Student: The target is a Bacteroides phosphohydrolase, and the site is a largely helical surface.

Its sequence is: MSYITTFTGKHFDPIHPVPEKIDMKDIAHALSLICRANGHTRFFYSVAQHSIACCKEAKTRGLSNHIQLGCLLHDSCETYMSNVTRPIKAKLTEYLKFEDHLQNMIWNHFISESLSDTEN

The starting antibody Fv is: VH: QVQLVQSGAEVKKPGASVKVSCKASGYTFTFGNMHWVRQAPGQGLEWIGYIRPYYGEAYYNQKFKNRVTMTRDTSTSTAYMELSRLRSEDTAVYYCARADISNDGIVYYFTIWGQGTTLTVSS VL: DIQMTQSPSSLSASVGDRVTITCKASQSVYQDGSNSLNWYQQKPGKAPKLLIYAASRLQSGVPSRFSGSGSGTDFTLTISPVQAEDFATYYCQQEKDNKFTFGAGTKLELK

Predicted complex (target, then binder):
Amino acid sequence: MSYITTFTGKHFDPIHPVPEKIDMKDIAHALSLICRANGHTRFFYSVAQHSIACCKEAKTRGLSNHIQLGCLLHDSCETYMSNVTRPIKAKLTEYLKFEDHLQNMIWNHFISESLSDTEN
Amino acid sequence: QVQLVQSGAEVKKPGASVKVSCKASGYTFTFGNMHWVRQAPGQGLEWIGYIRPYYGEAYYNQKFKNRVTMTRDTSTSTAYMELSRLRSEDTAVYYCARADISNDGIVYYFTIWGQGTTLTVSS
Amino acid sequence: DIQMTQSPSSLSASVGDRVTITCKASQSVYQDGSNSLNWYQQKPGKAPKLLIYAASRLQSGVPSRFSGSGSGTDFTLTISPVQAEDFATYYCQQEKDNKFTFGAGTKLELK
Repeated sequence: MSYITTFTGKHFDPIHPVPEKIDMKDIAHALSLICRANGHTRFFYSVAQHSIACCKEAKTRGLSNHIQLGCLLHDSCETYMSNVTRPIKAKLTEYLKFEDHLQNMIWNHFISESLSDTEN
Repeated sequence: QVQLVQSGAEVKKPGASVKVSCKASGYTFTFGNMHWVRQAPGQGLEWIGYIRPYYGEAYYNQKFKNRVTMTRDTSTSTAYMELSRLRSEDTAVYYCARADISNDGIVYYFTIWGQGTTLTVSS
Repeated sequence: DIQMTQSPSSLSASVGDRVTITCKASQSVYQDGSNSLNWYQQKPGKAPKLLIYAASRLQSGVPSRFSGSGSGTDFTLTISPVQAEDFATYYCQQEKDNKFTFGAGTKLELK
């Protein structure tokens, strides 16, 4: 069994994640230090900065709180998996499955899945 | 209640295009991949492709890759499949289906299906 | 690509019978510690309904008379005892390598 050690000291297995080891402090810390666009921006621009901008854009468009939180957390799996460029990721079929699973787990952990009021 | 409601039946001529819609309700649209599957009259099920709804990445069965486009509108919780250069053999019922992943993250399966959209392609 | 061969293409049974439907993959569908093989039921004019996932796991709300077994390339769906509502077409489906393939189907008819 393998794991990474997170900022708050948790032993997190990204292949077999468990919800109780997901921590917003780890997410905020790690995403503030991971660069967007593989570092090809003119200045350092973090995944955390991008996530906040997406959330603010959703708010500006009048979208629901669930959608705003979804935008804020949409790259949160990168806390535990980093990122792979889309052309390469498309050829890594197991990575896509791990990404889907972890991202959905993080969304469900922080955003209650509602069947009624967040259909937008 | 979780539902996928598809657009109505279509009749098209060879060479035309069709765009089928699939509106999701009762769940958060971005939490599940949306697949499209067709069934020709008297035939089995044939997978066309899927879209990951948050960023809109689409993955297609190679058989359809040059003729199909899958898109979505997250603001209306609606997925779309467009099939171009239609032929008579494209006559089928077209289903959308939400894929779920098992709790251990190992297997995708289709738990929720739309009612189907009948496409007839005839000259 | 992985081809899925179902047999038989059709069969007749009476209520109370035990029936077995087989599905054979041209390559192993074992992936990441599990068999990526699912079973669906489809009645005329209706969308398919999930019965079994990961070769042997029963979907919620599906009666225990349905069971799945097998590994790698060879899989079976067993219905015992067959009930009146079980006369339908059954499909296996694999999802290995981000490719989703169905078998041709097995039609279960009342004898």

How should I read the comparisons?

Tutor: All structures and binding outcomes here are computed predictions, not measurements. Binder residues carry HC for heavy chain or LC for light chain, numbered sequentially along each; unprefixed residues are the target's. Each mutant is compared with the current lead, initially the starting design.

Student: How does HC Arg52Gln + HC Tyr54Phe rate for binding?

Tutor: Very harmful, most likely. HC Arg52 forms salt bridges with Glu99 and Asp100, while HC Tyr54 hydrogen-bonds to His74. The mutant has no reliable pose, but losing the charge and the hydroxyl plausibly costs those interactions.

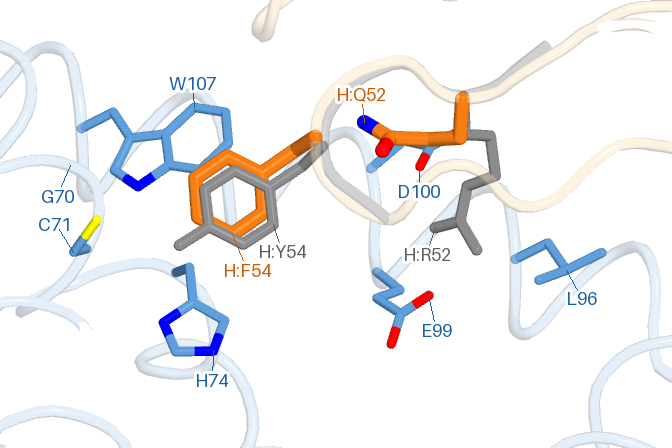
HC Arg52Gln + HC Tyr54Phe, with old side chains gray, new ones orange, and target residues including His74, Glu99 and Asp100 blue. In every panel, a dashed line is a polar contact in that particular model; the text goes by what most predictions agree on, which may be fewer bonds.

Student: Does HC Phe31Lys damage binding?

Tutor: It doesn't; predicted binding is stable. Lysine still rests against Trp107, though the Glu113 contact and backbone hydrogen bond to Asn104 disappear. New bonds elsewhere, such as HC Tyr55 to Arg36, may compensate. The current lead stays.

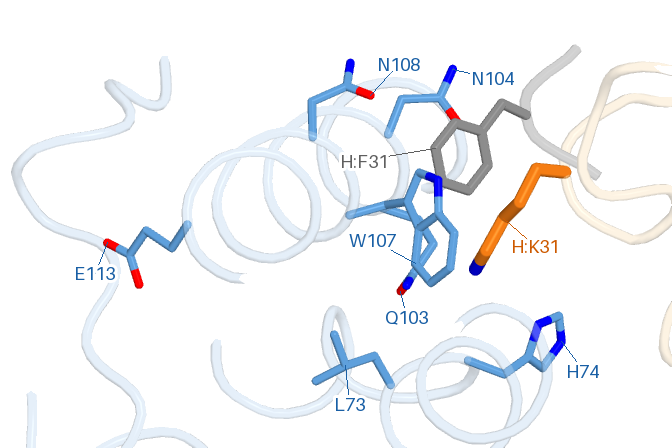
HC Phe31Lys with target Asn104, Trp107 and Glu113.

Student: Could HC Val107Asp + LC Asp97Gln weaken the interaction?

Tutor: Yes, it is predicted to. The original residues only graze Lys97 and Thr93, respectively, and the mutant cannot be placed confidently, so the contacts don't explain the loss.

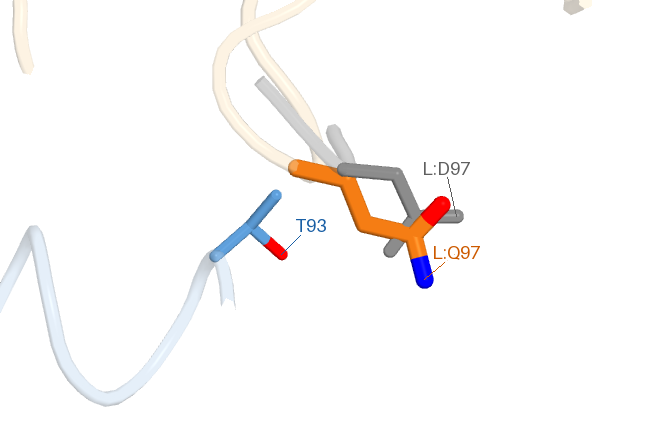
LC Asp97Gln with target Thr93.

Student: Is HC Ile106Gln + HC Tyr108Asp going to bind worse?

Tutor: Yes, far worse in the prediction. In CDR-H3, HC Ile106 makes a backbone hydrogen bond to Lys97, and HC Tyr108 lies against Lys97 while bonding to Asp100. These polar replacements may give up useful packing, though the mutant's pose is uncertain.

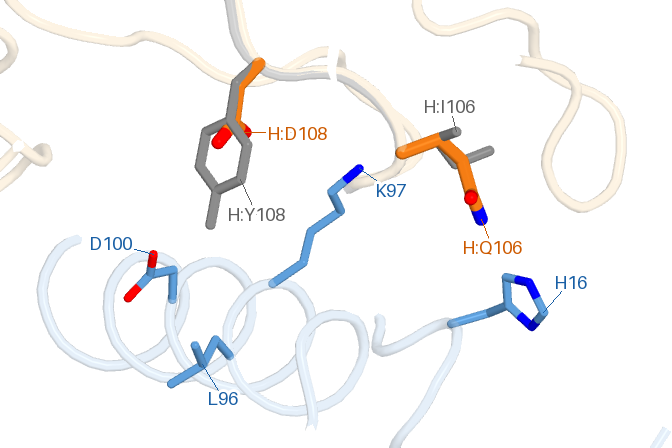
HC Ile106Gln + HC Tyr108Asp laid onto the earlier pose, with target Lys97 and Asp100.

Student: I'm deciding whether to order HC Thr28Phe. Does it bind better or worse?

Tutor: Better; modelled binding improves. This CDR-H1 threonine hardly reaches Glu113, whereas phenylalanine, in a shifted pose, settles against His66, Ile67, Trp107 and Ile111. Covering that largely hydrophobic patch probably explains the gain. This becomes the current lead.

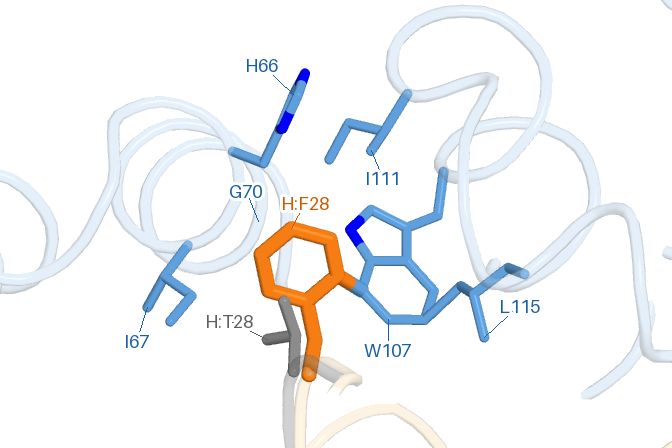
HC Thr28Phe, with the old binder laid onto the new pose, beside target His66, Ile67, Trp107 and Ile111.

Student: Is HC Tyr54Lys + HC Gly56Asp + LC Asp32Tyr a gain or a loss?

Tutor: Seemingly a gain in predicted binding. HC Lys54 trades tyrosine's packing and bonding at His74 for a bond to its backbone and a salt bridge with Asp75. LC Asp32 sits near the likewise negative Glu94; tyrosine instead hydrogen-bonds to it and lies against Lys97 and Phe98. HC position 56 has no steady contact either way.

Better charge matching is a plausible cause, but the pose shifts and no edit is isolated. All three carry forward.

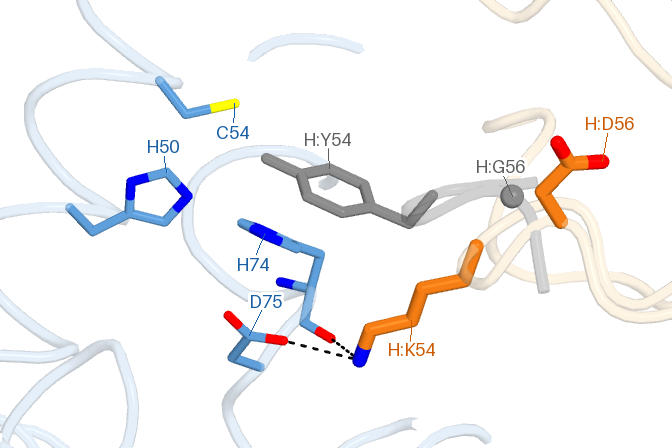
HC Tyr54Lys + HC Gly56Asp with target His74 and Asp75.

Student: How would you rate HC Ile106Tyr + HC Tyr108His?

Tutor: Very harmful, by the prediction. HC Tyr106 keeps isoleucine's contacts with Lys97, Phe98 and His101 and adds Ile15. HC His108 still meets Lys97 but loses both packing and hydrogen bonding with Asp100, and some CDR-H2 packing goes too. Those losses may outweigh the added reach.

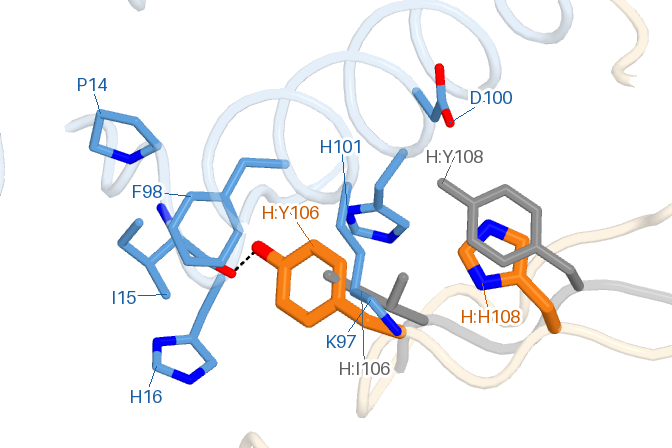
HC Ile106Tyr + HC Tyr108His with target Ile15, Lys97, Asp100 and His101.

Student: Assess whether HC Tyr108Lys damages binding.

Tutor: It does; computed binding suffers badly, and no dependable pose emerges. Lysine removes the ring lying against Lys97 and Asp100, and would probably bring positive charge close to Lys97. Here the loss belongs to one edit.

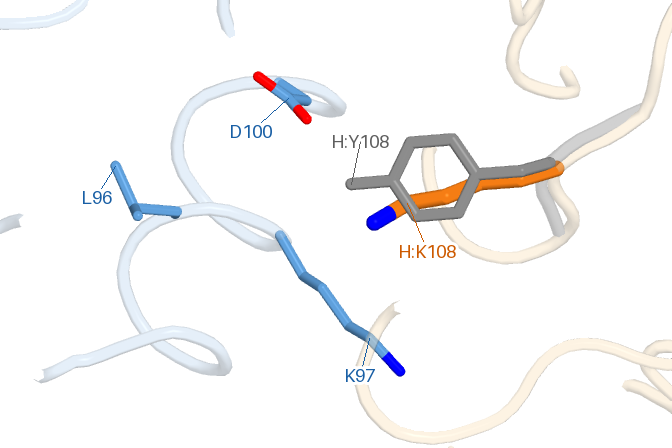
HC Tyr108Lys laid onto the earlier pose, with target Leu96, Lys97 and Asp100.

Student: Could HC Gly32His + HC Glu57Ile weaken the interaction?

Tutor: Unlikely; it is expected to strengthen it. HC Glu57 touches Ala90, while isoleucine also reaches Arg86, perhaps suiting the nonpolar part of that side chain. HC position 32 has no lasting contact before or after, but could influence loop shape. Elsewhere, HC Phe28 regains contact with His66 and Trp107, and HC Asn103 bonds to Asn108. Both edits enter the current lead, their shares unresolved.

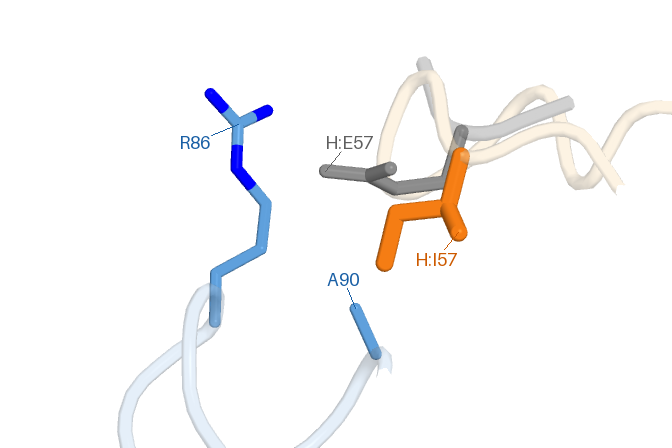
HC Glu57Ile with target Arg86 and Ala90.

Student: Will HC Phe28Leu + HC Asn103His bind worse?

Tutor: No, about equally, as modelled. Leucine keeps Ile67 and Trp107 but lets go of His66 and Gly70. Histidine preserves the bonds to His101 and Asn108, exchanging the Asn104 bond for packing against Met105 and Asn108. Neither edit is kept.

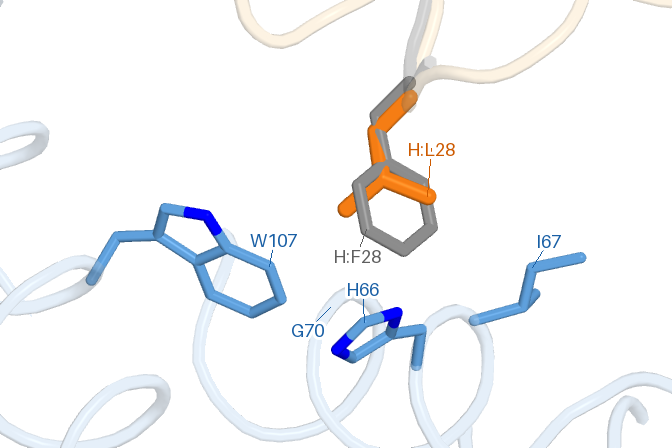
HC Phe28Leu with target His66, Ile67, Gly70 and Trp107.

Student: If I order LC Tyr32Met, should I expect better or worse binding?

Tutor: Neither; expect about the same. Methionine loses the hydrogen bond to Glu94 but fits against Glu94, Lys97 and Phe98, suggesting that uncharged bulk is enough here. The current lead keeps tyrosine.

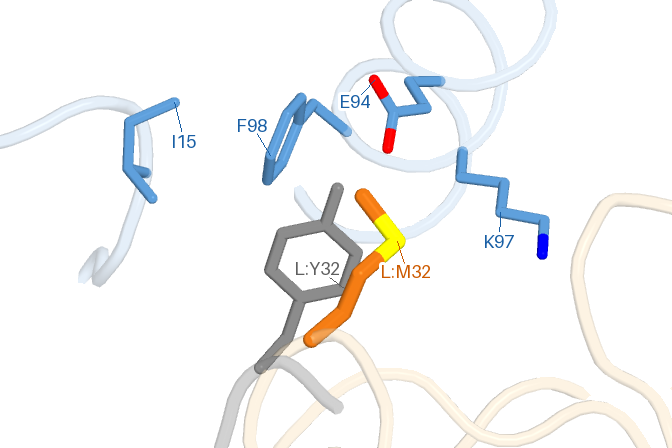
LC Tyr32Met with target Glu94, Lys97 and Phe98.

Student: In your view, is HC Phe28Leu alone a gain or a loss?

Tutor: Seemingly neither; a predicted wash. Leucine covers His66, Ile67 and Trp107, missing only Gly70, so the patch apparently doesn't require an aromatic ring. Phenylalanine stays.

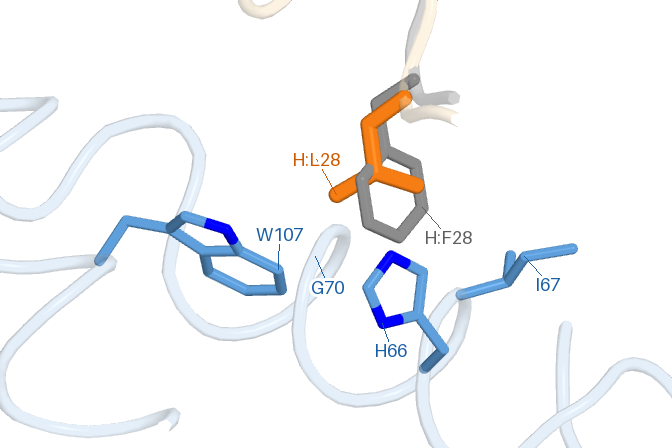
HC Phe28Leu beside target His66, Ile67, Gly70 and Trp107.

Student: Rate HC Gly105Thr + HC Tyr108Asp + LC Tyr32Phe for binding.

Tutor: Most likely neutral, by the prediction. HC Thr105 loses glycine's backbone bond to His101, and LC Phe32 keeps the packing without the Glu94 bond. HC Asp108 gives up tyrosine's contacts and sits near the negative Asp100, but forms a salt bridge with Lys97, which may compensate. The same edit appears in the much poorer mutant with HC Ile106Gln, so the accompanying edits and background seem to matter. Nothing carries forward.

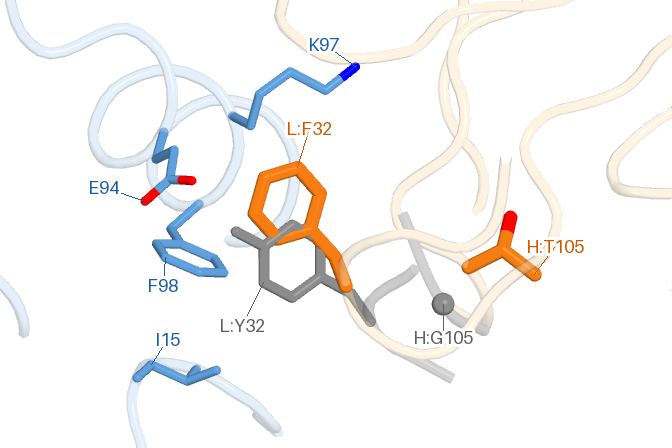
LC Tyr32Phe + HC Gly105Thr with target Glu94, Lys97 and Phe98.

Student: Does HC Phe28Pro + HC Tyr108His + LC Tyr32Lys damage binding?

Tutor: It does; predicted binding falls sharply. Proline retains only Trp107 from the hydrophobic patch, and histidine again loses Asp100. LC Lys32 forms a salt bridge with Glu94 but sacrifices tyrosine's packing. CDR-H3 bonds to Asn104 and Asn108 also vanish, so no single edit can be blamed.

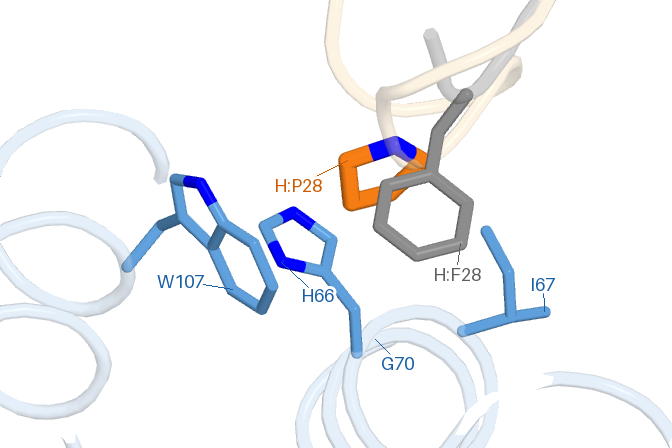
HC Phe28Pro with target His66, Ile67, Gly70 and Trp107.

Student: Could HC Asp56Trp + LC Gln31Asn + LC Asp97Glu weaken the interaction?

Tutor: Unlikely; it is expected to stay similar. HC Trp56 gains a backbone hydrogen bond to Arg86 where aspartate has no steady partner, while the shorter LC Asn31 loses the bond to Lys97. LC Glu97 escapes aspartate's closeness to Glu94 but only brushes Lys97. These changes may cancel, and the current lead stands.

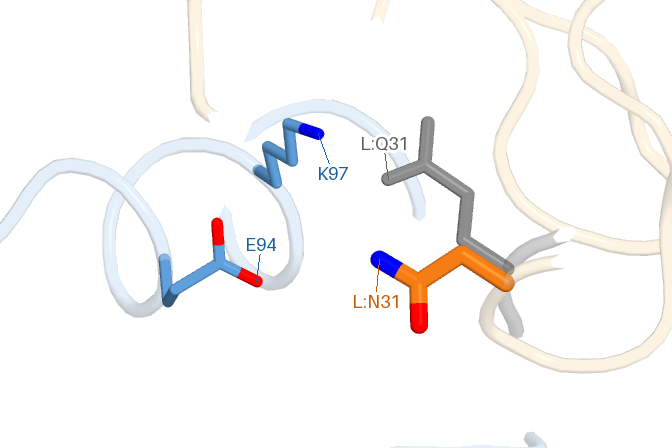
LC Gln31Asn with target Glu94 and Lys97.

Student: Which design comes out best overall?

Tutor: The one carrying HC Thr28Phe + HC Gly32His + HC Tyr54Lys + HC Gly56Asp + HC Glu57Ile + LC Asp32Tyr. It is predicted to bind far better than the start, with a confidently modelled interface.

Its sequence is: VH: QVQLVQSGAEVKKPGASVKVSCKASGYFFTFHNMHWVRQAPGQGLEWIGYIRPKYDIAYYNQKFKNRVTMTRDTSTSTAYMELSRLRSEDTAVYYCARADISNDGIVYYFTIWGQGTTLTVSS VL: DIQMTQSPSSLSASVGDRVTITCKASQSVYQYGSNSLNWYQQKPGKAPKLLIYAASRLQSGVPSRFSGSGSGTDFTLTISPVQAEDFATYYCQQEKDNKFTFGAGTKLELK

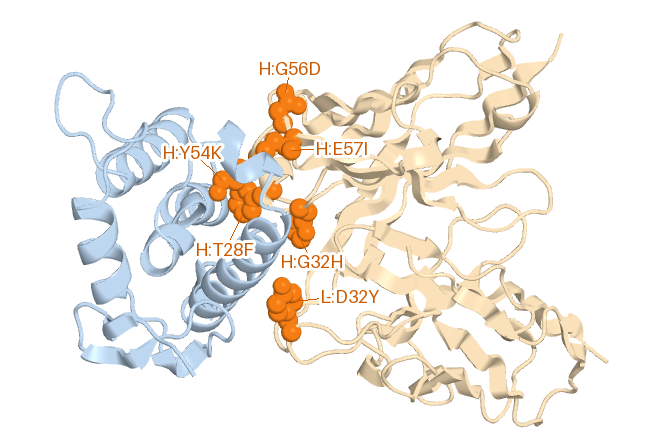
The final complex, with the target pale blue, the binder pale orange, and side chains that differ from the start as orange spheres.

Student: What does this target want from a binder?

Tutor: The predictions favor a polar core around Lys97 and Asp100. HC Arg52 and HC Asn33 engage Asp100, LC Glu95 pairs with Lys97, and HC Tyr108 spans both, while other CDR-H3 residues bond to His101, Asn104 and Asn108.

Around that core, they favor phenylalanine or leucine at HC position 28 for the Ile67 and Trp107 patch, and uncharged bulk, such as tyrosine or methionine, at LC position 32. HC Lys54 facing Asp75 and HC Ile57 against Arg86 and Ala90 also fit, though their support comes only from combined edits.

They argue against lysine at HC position 108 and, less directly, against histidine there, proline at HC position 28, or removing the charge of HC Arg52. An added salt bridge does not guarantee a predicted gain when packing and hydrogen bonds are lost along with it.